Researcher: The target is a DNA transformation protein from Gammaproteobacteria, and the chain shown may be one domain of it. The binder is a nanobody, numbered sequentially along its chain.

Target sequence: MLHSLNEVDFTERVLQLIPGADRVQLRRMFGGVGLFEHNAMFAIAVNDQLYLKADATTRTEFERRGLERFHYDTNDQSLTLDFYHAPAEVFRHNRDMALWVNRARAAAFRGKTNAANH

Starting nanobody: QVQLQESGGGLEQPGGSLRLSCATSGVILSKYSMGWYRQAPGKQRELVATFSRSGPANYADFVEGRFTISRDNAKNTVYLQMNGLRPEDTAVYYCHAFRINLELLKVLSYWGQGTQVTVSS

In silico complex, binder last:
Amino acid sequence: MLHSLNEVDFTERVLQLIPGADRVQLRRMFGGVGLFEHNAMFAIAVNDQLYLKADATTRTEFERRGLERFHYDTNDQSLTLDFYHAPAEVFRHNRDMALWVNRARAAAFRGKTNAANH
Amino acid sequence: QVQLQESGGGLEQPGGSLRLSCATSGVILSKYSMGWYRQAPGKQRELVATFSRSGPANYADFVEGRFTISRDNAKNTVYLQMNGLRPEDTAVYYCHAFRINLELLKVLSYWGQGTQVTVSS
């Protein structure tokens, strides 16, 4: 079976640029690949684009840059998730990838902790 | 099974050069993304240089054009040419082989034993 070369290549490129890629678990999510750590999804790689988990603490950082929120559309329905397009500099500078991914990891962990408390 | 063996480390003067080699077995280089990472005492391991299996090389900002990653698929060997060495380049350098398998949803990650690079002050 042939997988899309773009999907594999893009997902590997993302994983090579993030710190601690060895600990990432992969799952099929929302038409792409969800990136999980400690069973919390912190990123989505889909259609050659990277989306990062946000929450109330970090959402402003994405919105101030005009980064689009992830939408998952099926037929007549639209589902909006608390994930935002990664800024382009994450692919130009490994420090920026680390900064934004660690932000996303923290947001994902906070979401896991809040769910466990409820 | 998968084995990565680094060589070519050693002691150098500032401004000097070293060439690191990573001999691989159990790995078809054209099917893996390869990289060099380093770890200084008391610091976290950090990316130095990588290339994807489809070709583009990527370098950490601190490399500043001084290092070059390359591969020889016929010899199953990956190289790091290090020029303009500085004392802050002192670290253990690790070879890394990496790929994903999306059918099995697995990250396949393998590390060498490391080779010491020491740049005198």

How does this starting design sit on the target?

Modeller: Mostly along a target helix that carries Glu7, Val8, Asp9, Thr11, Glu12, Leu15 and Gln16, and over the neighbouring strand residues Leu26, Arg27 and Val33. In the nanobody's CDR3, Phe98 lies against target Glu12, Leu15 and Gln16, Ile100 against Thr11, Glu12 and Leu26, Leu102 against Glu7, Val8 and Val33, and Leu105 against Leu26 and Arg27. In CDR2, Arg53 forms a salt bridge with target Glu12, and Ser54 hydrogen-bonds to Asp9. Keep in mind that the structures and the binding verdicts alike are computed estimates of interface quality; no experiment stands behind them.

Researcher: The first step makes two mutations: aspartate in place of Ser52 in CDR2, and threonine in place of Phe98. Ser52 only grazes target Gln16, while Phe98 covers Glu12, Leu15 and Gln16. What happens?

Modeller: The pair is expected to be a much weaker binder, so the baseline stays as it is. The model no longer settles on a reliable placement, which leaves no new contacts to read. One likely factor is that threonine is smaller and more polar than phenylalanine, a poor match for Leu15, but the two mutations can't be separated.

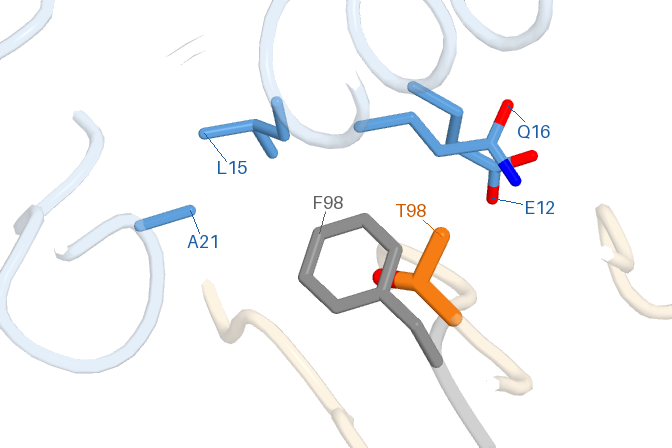
Threonine in place of the nanobody's Phe98, near target Glu12, Leu15, Gln16 and Ala21; the old side chain is gray, the new one orange and the target's residues blue. In every panel, a dashed line is a polar contact in that particular model; a bond that most other predictions lack is treated as absent in the text.

Researcher: Next, serine in place of Val107 near the end of CDR3. The valine rests on target Leu26. Does a small polar residue do as well?

Modeller: Predicted binding is about level, and the baseline is unchanged. Ser107 makes no lasting contact with the target. Phe98 also lets go of Gln16, and the hydrogen bonds from Ser109 and Trp111 to target Asp22 disappear. The contacts alone would suggest a cost, so they don't explain the tie; perhaps the valine's small patch contributes little.

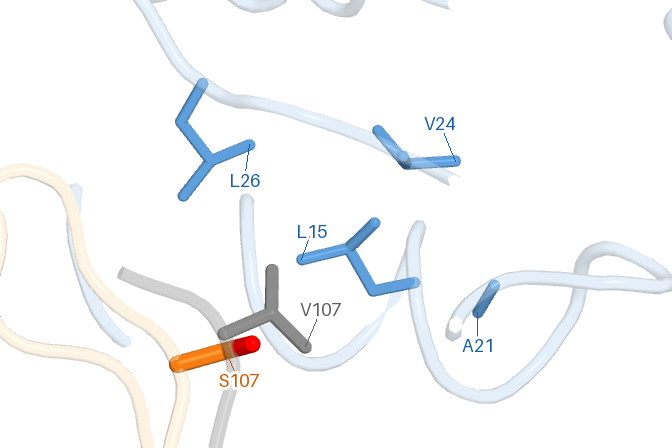
Serine in place of the nanobody's Val107, near target Leu15, Ala21, Val24 and Leu26.

Researcher: This step pairs tyrosine in place of Phe98 with threonine in place of Ile100. Phe98 has the contacts already described. Ile100 touches target Thr11, Glu12 and Leu26, and its backbone hydrogen-bonds to Glu12.

Modeller: A much weaker binder is expected, and the baseline stands. Again there is no trustworthy placement, so any contacts would be guesswork. Threonine's polar character probably suits Leu26 less well than isoleucine does, though tyrosine's share in the loss is unknown.

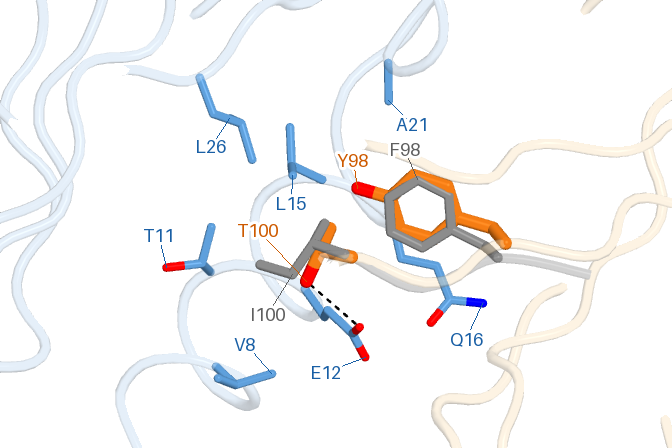
Tyrosine in place of Phe98 and threonine in place of Ile100 on the nanobody, near target Val8, Thr11, Glu12, Leu15, Gln16, Ala21 and Leu26.

Researcher: Now alanine in place of Ser33 in CDR1, with methionine in place of Leu105. Ser33 hydrogen-bonds to target Glu12 and touches Gln16; Leu105 lies on Leu26 and Arg27.

Modeller: Together they are expected to make a stronger binder, and both join the baseline. Ala33 keeps Gln16 but gives up the hydrogen bond to Glu12, while Met105 covers the same two residues as the leucine did. The contact list doesn't show where the gain comes from, and neither mutation can claim it alone.

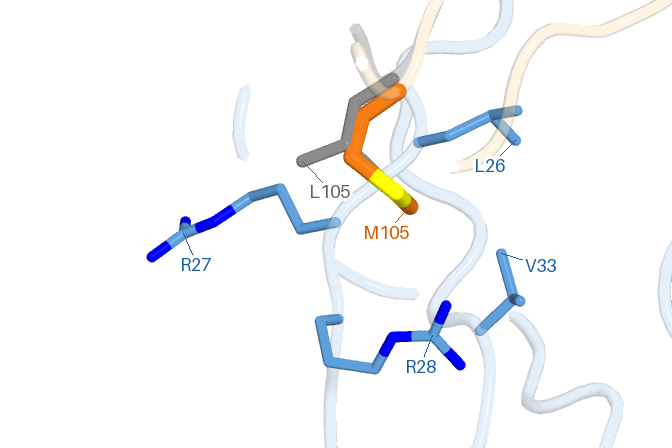
Methionine in place of the nanobody's Leu105, near target Leu26, Arg27, Arg28 and Val33.

Researcher: On that new baseline, proline in place of Phe98 and glycine in place of Met105. The old residues cover Glu12, Leu15 and Gln16 in one case, Leu26 and Arg27 in the other.

Modeller: This version is expected to be a weaker binder, and it is set aside. Pro98 reaches only Gln16, and Gly105 has just a backbone-to-backbone hydrogen bond with Leu26. Arg53 and Ser54 gain backbone hydrogen bonds to Asp9, but Leu102 loses Glu7 and Val8, and Trp111 loses Asp22. The likely reason is lost hydrophobic surface, since glycine has no side chain and proline a small one.

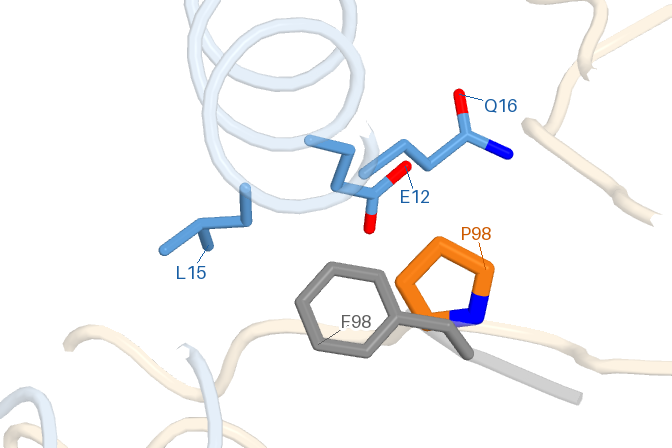
Proline in place of the nanobody's Phe98, near target Glu12, Leu15 and Gln16.

Researcher: A single mutation in CDR2: valine in place of Pro56, which has no lasting contact with the target.

Modeller: It is expected to be a stronger binder, and Val56 enters the baseline. The only new contact is a faint one with target Arg13. That seems too little to account for the gain, so the cause stays open.

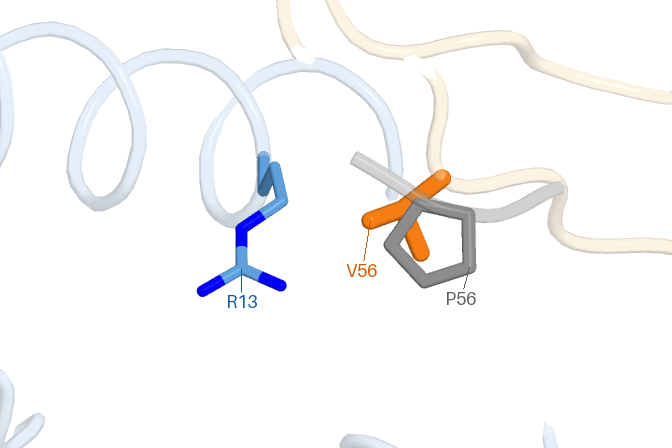
Valine in place of the nanobody's Pro56, near target Arg13.

Researcher: Back in CDR3, valine in place of Ile100 and alanine in place of Lys106. In the current baseline Ile100 also reaches Val8, besides Thr11, Glu12 and Leu26. Lys106 just brushes Leu26.

Modeller: The forecast is a weaker binder, and the baseline holds. Val100 keeps everything except Val8, including the backbone hydrogen bond to Glu12, and Ala106 still brushes Leu26. Phe98 gains Gln16, while Ser54 loses its hydrogen bond to Asp9. Valine is smaller than isoleucine, which may be why Val8 is out of reach.

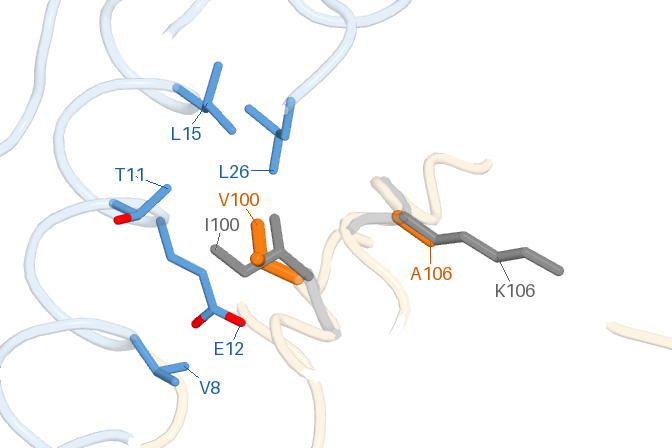
Valine in place of Ile100 and alanine in place of Lys106 on the nanobody, near target Val8, Thr11, Glu12, Leu15 and Leu26.

Researcher: Proline in place of Leu102, together with leucine in place of Met105. Leu102 sits against Glu7, Val8 and Val33, and Met105 on Leu26 and Arg27.

Modeller: Neither mutation is kept, because the pair is expected to be a weaker binder. Pro102 has only slight contact with Val8 and Arg28. Leu105 holds Leu26 and Arg27 and adds Arg28, and Ile100 picks up Leu15. The thinner hydrophobic cover at 102 may matter, but this step can't say which mutation costs more.

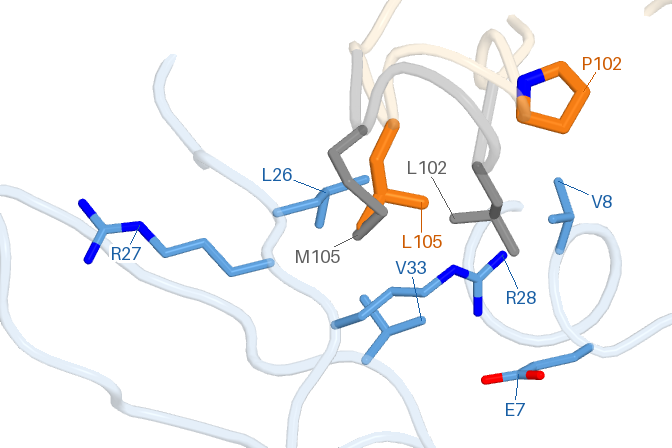
Proline in place of Leu102 and leucine in place of Met105 on the nanobody, near target Glu7, Val8, Leu26, Arg27, Arg28 and Val33.

Researcher: Position 105 alone, then: phenylalanine in place of Met105, which touches Leu26 and Arg27.

Modeller: Here too a weaker binder is expected, and Met105 stays. Phe105 actually touches more, adding Met1 and Arg28 to the original two. Contact count therefore doesn't explain the result; a bulky, stiff ring may simply fit less easily than flexible methionine.

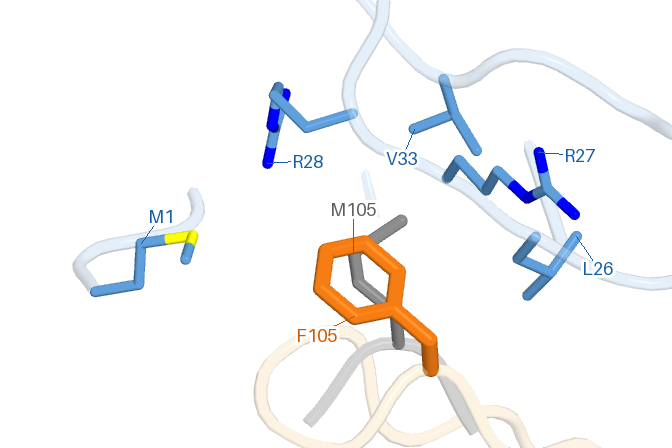
Phenylalanine in place of the nanobody's Met105, near target Met1, Leu26, Arg27, Arg28 and Val33.

Researcher: Serine in place of Gly35 and isoleucine in place of Phe51. Both old residues make only slight contact with target Gln16.

Modeller: The double mutant is expected to be a weaker binder and goes no further. Ser35 still just grazes Gln16, and Ile51 gains a backbone hydrogen bond to it. Arg53 adds a salt bridge with Asp9. Against that, Tyr37 loses its hydrogen bond to the backbone of Gln16, Leu47 loses Leu17, and Ser54 loses Asp9. Those losses around the mutated sites probably outweigh the gains.

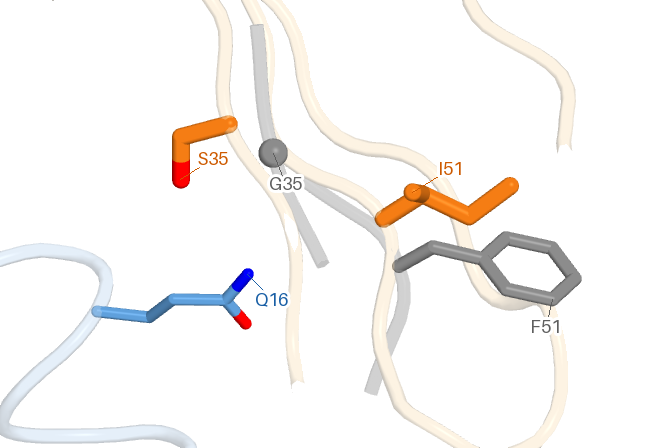
Serine in place of Gly35 and isoleucine in place of Phe51 on the nanobody, near target Gln16.

Researcher: Two CDR2 mutations: tyrosine in place of Arg53, which holds the salt bridge with Glu12, and methionine in place of Val56, with its faint touch on Arg13.

Modeller: Expect a much weaker binder; Arg53 and Val56 remain. Tyr53 only skims Asp9 and Glu12, and Met56 has no lasting contact. Tyrosine carries no positive charge to pair with these acids, which is a plausible reason, although methionine may add to the loss.

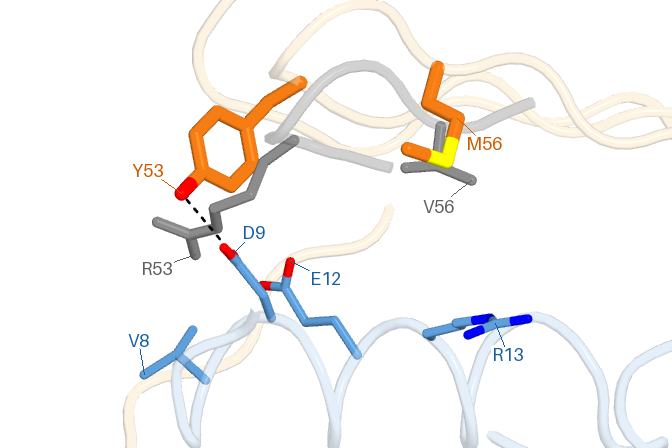
Tyrosine in place of Arg53 and methionine in place of Val56 on the nanobody, near target Val8, Asp9, Glu12 and Arg13.

Researcher: Leucine goes in at two CDR3 positions, in place of Phe98 and of Val107. Phe98 now touches Glu12 and Leu15, and Val107 touches Leu26.

Modeller: This pair is expected to be a stronger binder, so both leucines are carried forward. Leu98 keeps Glu12 and Leu15, while Leu107 moves from Leu26 to Leu15. Two hydrophobic side chains now meet Leu15, which may help, but the credit belongs to the pair.

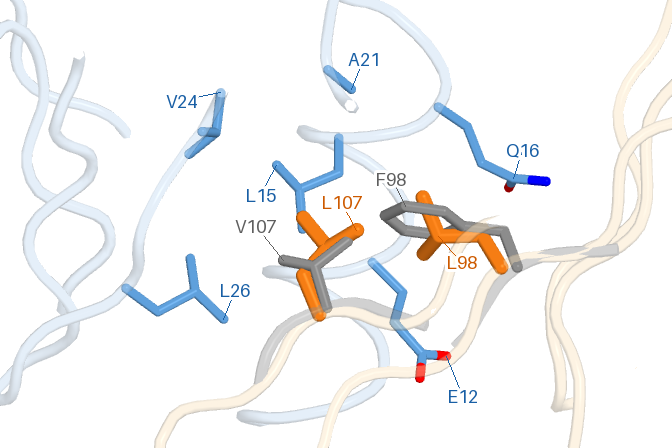
Leucine in place of Phe98 and of Val107 on the nanobody, near target Glu12, Leu15, Gln16, Ala21, Val24 and Leu26.

Researcher: On the updated baseline, valine in place of Leu29 in CDR1, which has no lasting contact, and proline in place of Leu102, which lies on Glu7, Val8 and Val33.

Modeller: The two designs are predicted to be roughly equal, and the baseline is kept. Val29 stays clear of the target. Pro102 swaps its hydrophobic contacts for a backbone hydrogen bond to Arg28. Around it, Ser52 gains Arg13, Ile100 gains Leu15, and Met105 gains Val33 but loses Arg27. The gains may offset the losses.

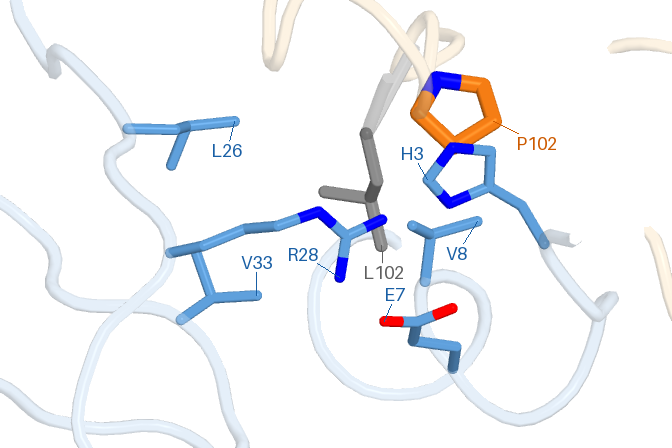
Proline in place of the nanobody's Leu102, near target His3, Glu7, Val8, Leu26, Arg28 and Val33.

Researcher: Glutamine in place of Gly35, which only grazes target Gln16. Could a longer polar side chain do more there?

Modeller: It makes more contact, yet a much weaker binder is expected, and Gly35 stays. Gln35 lies against Gln16 and hydrogen-bonds to its backbone. Arg53 gains a salt bridge with Asp9 and closer contact with Glu12, and Leu98 gains Gln16. But the hydrogen bonds of Met34 and Tyr37 to Gln16 are lost, as is Thr50's contact with it. The large side chain probably crowds out its neighbours.

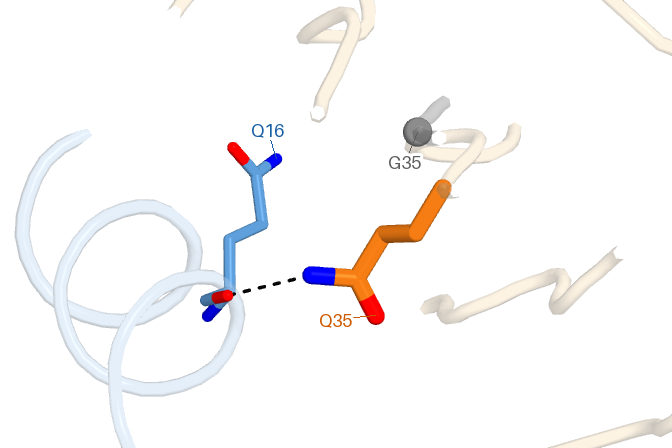
Glutamine in place of the nanobody's Gly35, near target Gln16.

Researcher: Valine in place of both Ala33 and Ile100. Ala33 touches Gln16; Ile100 touches Val8, Thr11, Glu12 and Leu26, with its backbone hydrogen bond to Glu12.

Modeller: The predictions point to a weaker binder, and the baseline doesn't move. Val33 adds Glu12 to Gln16, but Val100 again misses Val8 while keeping its other contacts. Arg53 gains a salt bridge with Asp9, and Leu47 a backbone hydrogen bond to Asn94; Ser54 loses Asp9, and Asp61 loses its contact with His93. The shorter reach at 100 is a reasonable suspect, not an isolated one.

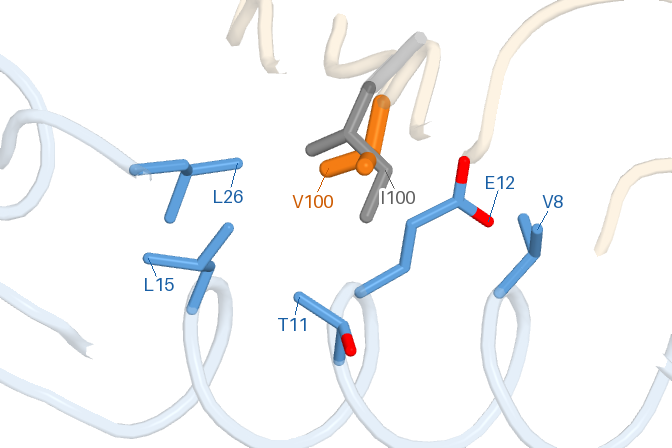
Valine in place of the nanobody's Ile100, near target Val8, Thr11, Glu12, Leu15 and Leu26.

Researcher: Proline in place of Leu102 by itself, giving up the contacts with Glu7, Val8 and Val33?

Modeller: No real difference in binding is expected, and Leu102 is retained. Pro102 makes the backbone hydrogen bond to Arg28 once more, Ser52 gains Arg13, Ile100 gains Leu15 and Met105 gains Val33. Those additions may make up for the lost hydrophobic contact.

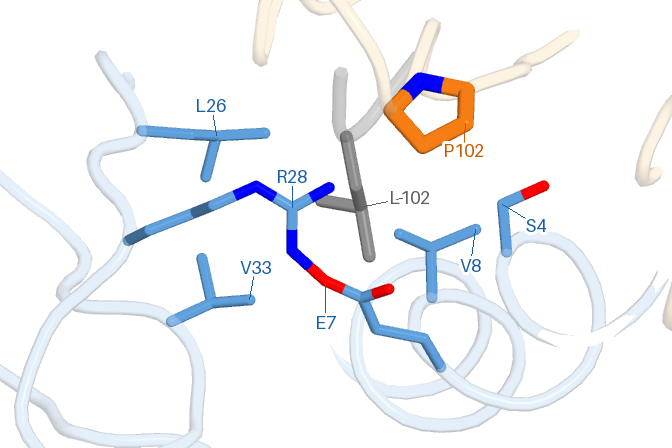
Proline in place of the nanobody's Leu102, near target Ser4, Glu7, Val8, Leu26, Arg28 and Val33.

Researcher: Which design comes out on top overall?

Modeller: The baseline with Ala33, Val56, Leu98, Met105 and Leu107, which is expected to be a much stronger binder than the starting design.

Best design: QVQLQESGGGLEQPGGSLRLSCATSGVILSKYAMGWYRQAPGKQRELVATFSRSGVANYADFVEGRFTISRDNAKNTVYLQMNGLRPEDTAVYYCHALRINLELMKLLSYWGQGTQVTVSS

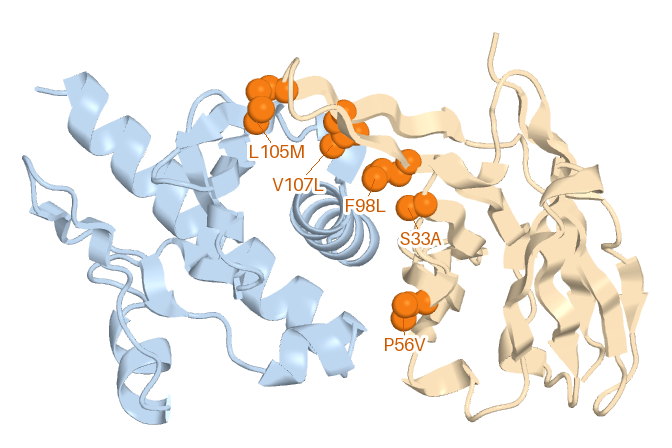
The whole complex of the best design, with the target in pale blue, the nanobody in pale orange, and the side chains that differ from the start as orange spheres.

Researcher: What does this target want from a binder, then?

Modeller: The predictions favor a hydrophobic CDR3 set against Val8, Leu15, Leu26 and Val33 of the target. At 98 they favor leucine; threonine, tyrosine and proline appear only in weaker pairs. At 100 they favor isoleucine, since valine twice misses Val8, each time beside another mutation. Methionine suits 105: phenylalanine alone is weaker there, and glycine and leucine sit in weaker pairs. Positions 102 and 107 look more forgiving, as proline at 102 and serine at 107 each come out level, though leucine at 107 belongs to a stronger pair.

Around the target's acids, the predictions favor a positive charge at 53, where arginine meets Glu12. Replacing it, or adding a negative charge at 52, goes with much weaker predicted binding, in both cases with a second mutation present. Near Gln16, they favor glycine at 35 and a small residue such as alanine at 33. Valine at 56 helps for reasons the contacts don't reveal.

The thing to avoid is judging a mutation by its contact count: Phe105 and Gln35 both touch more of the target, and both are predicted to bind less well.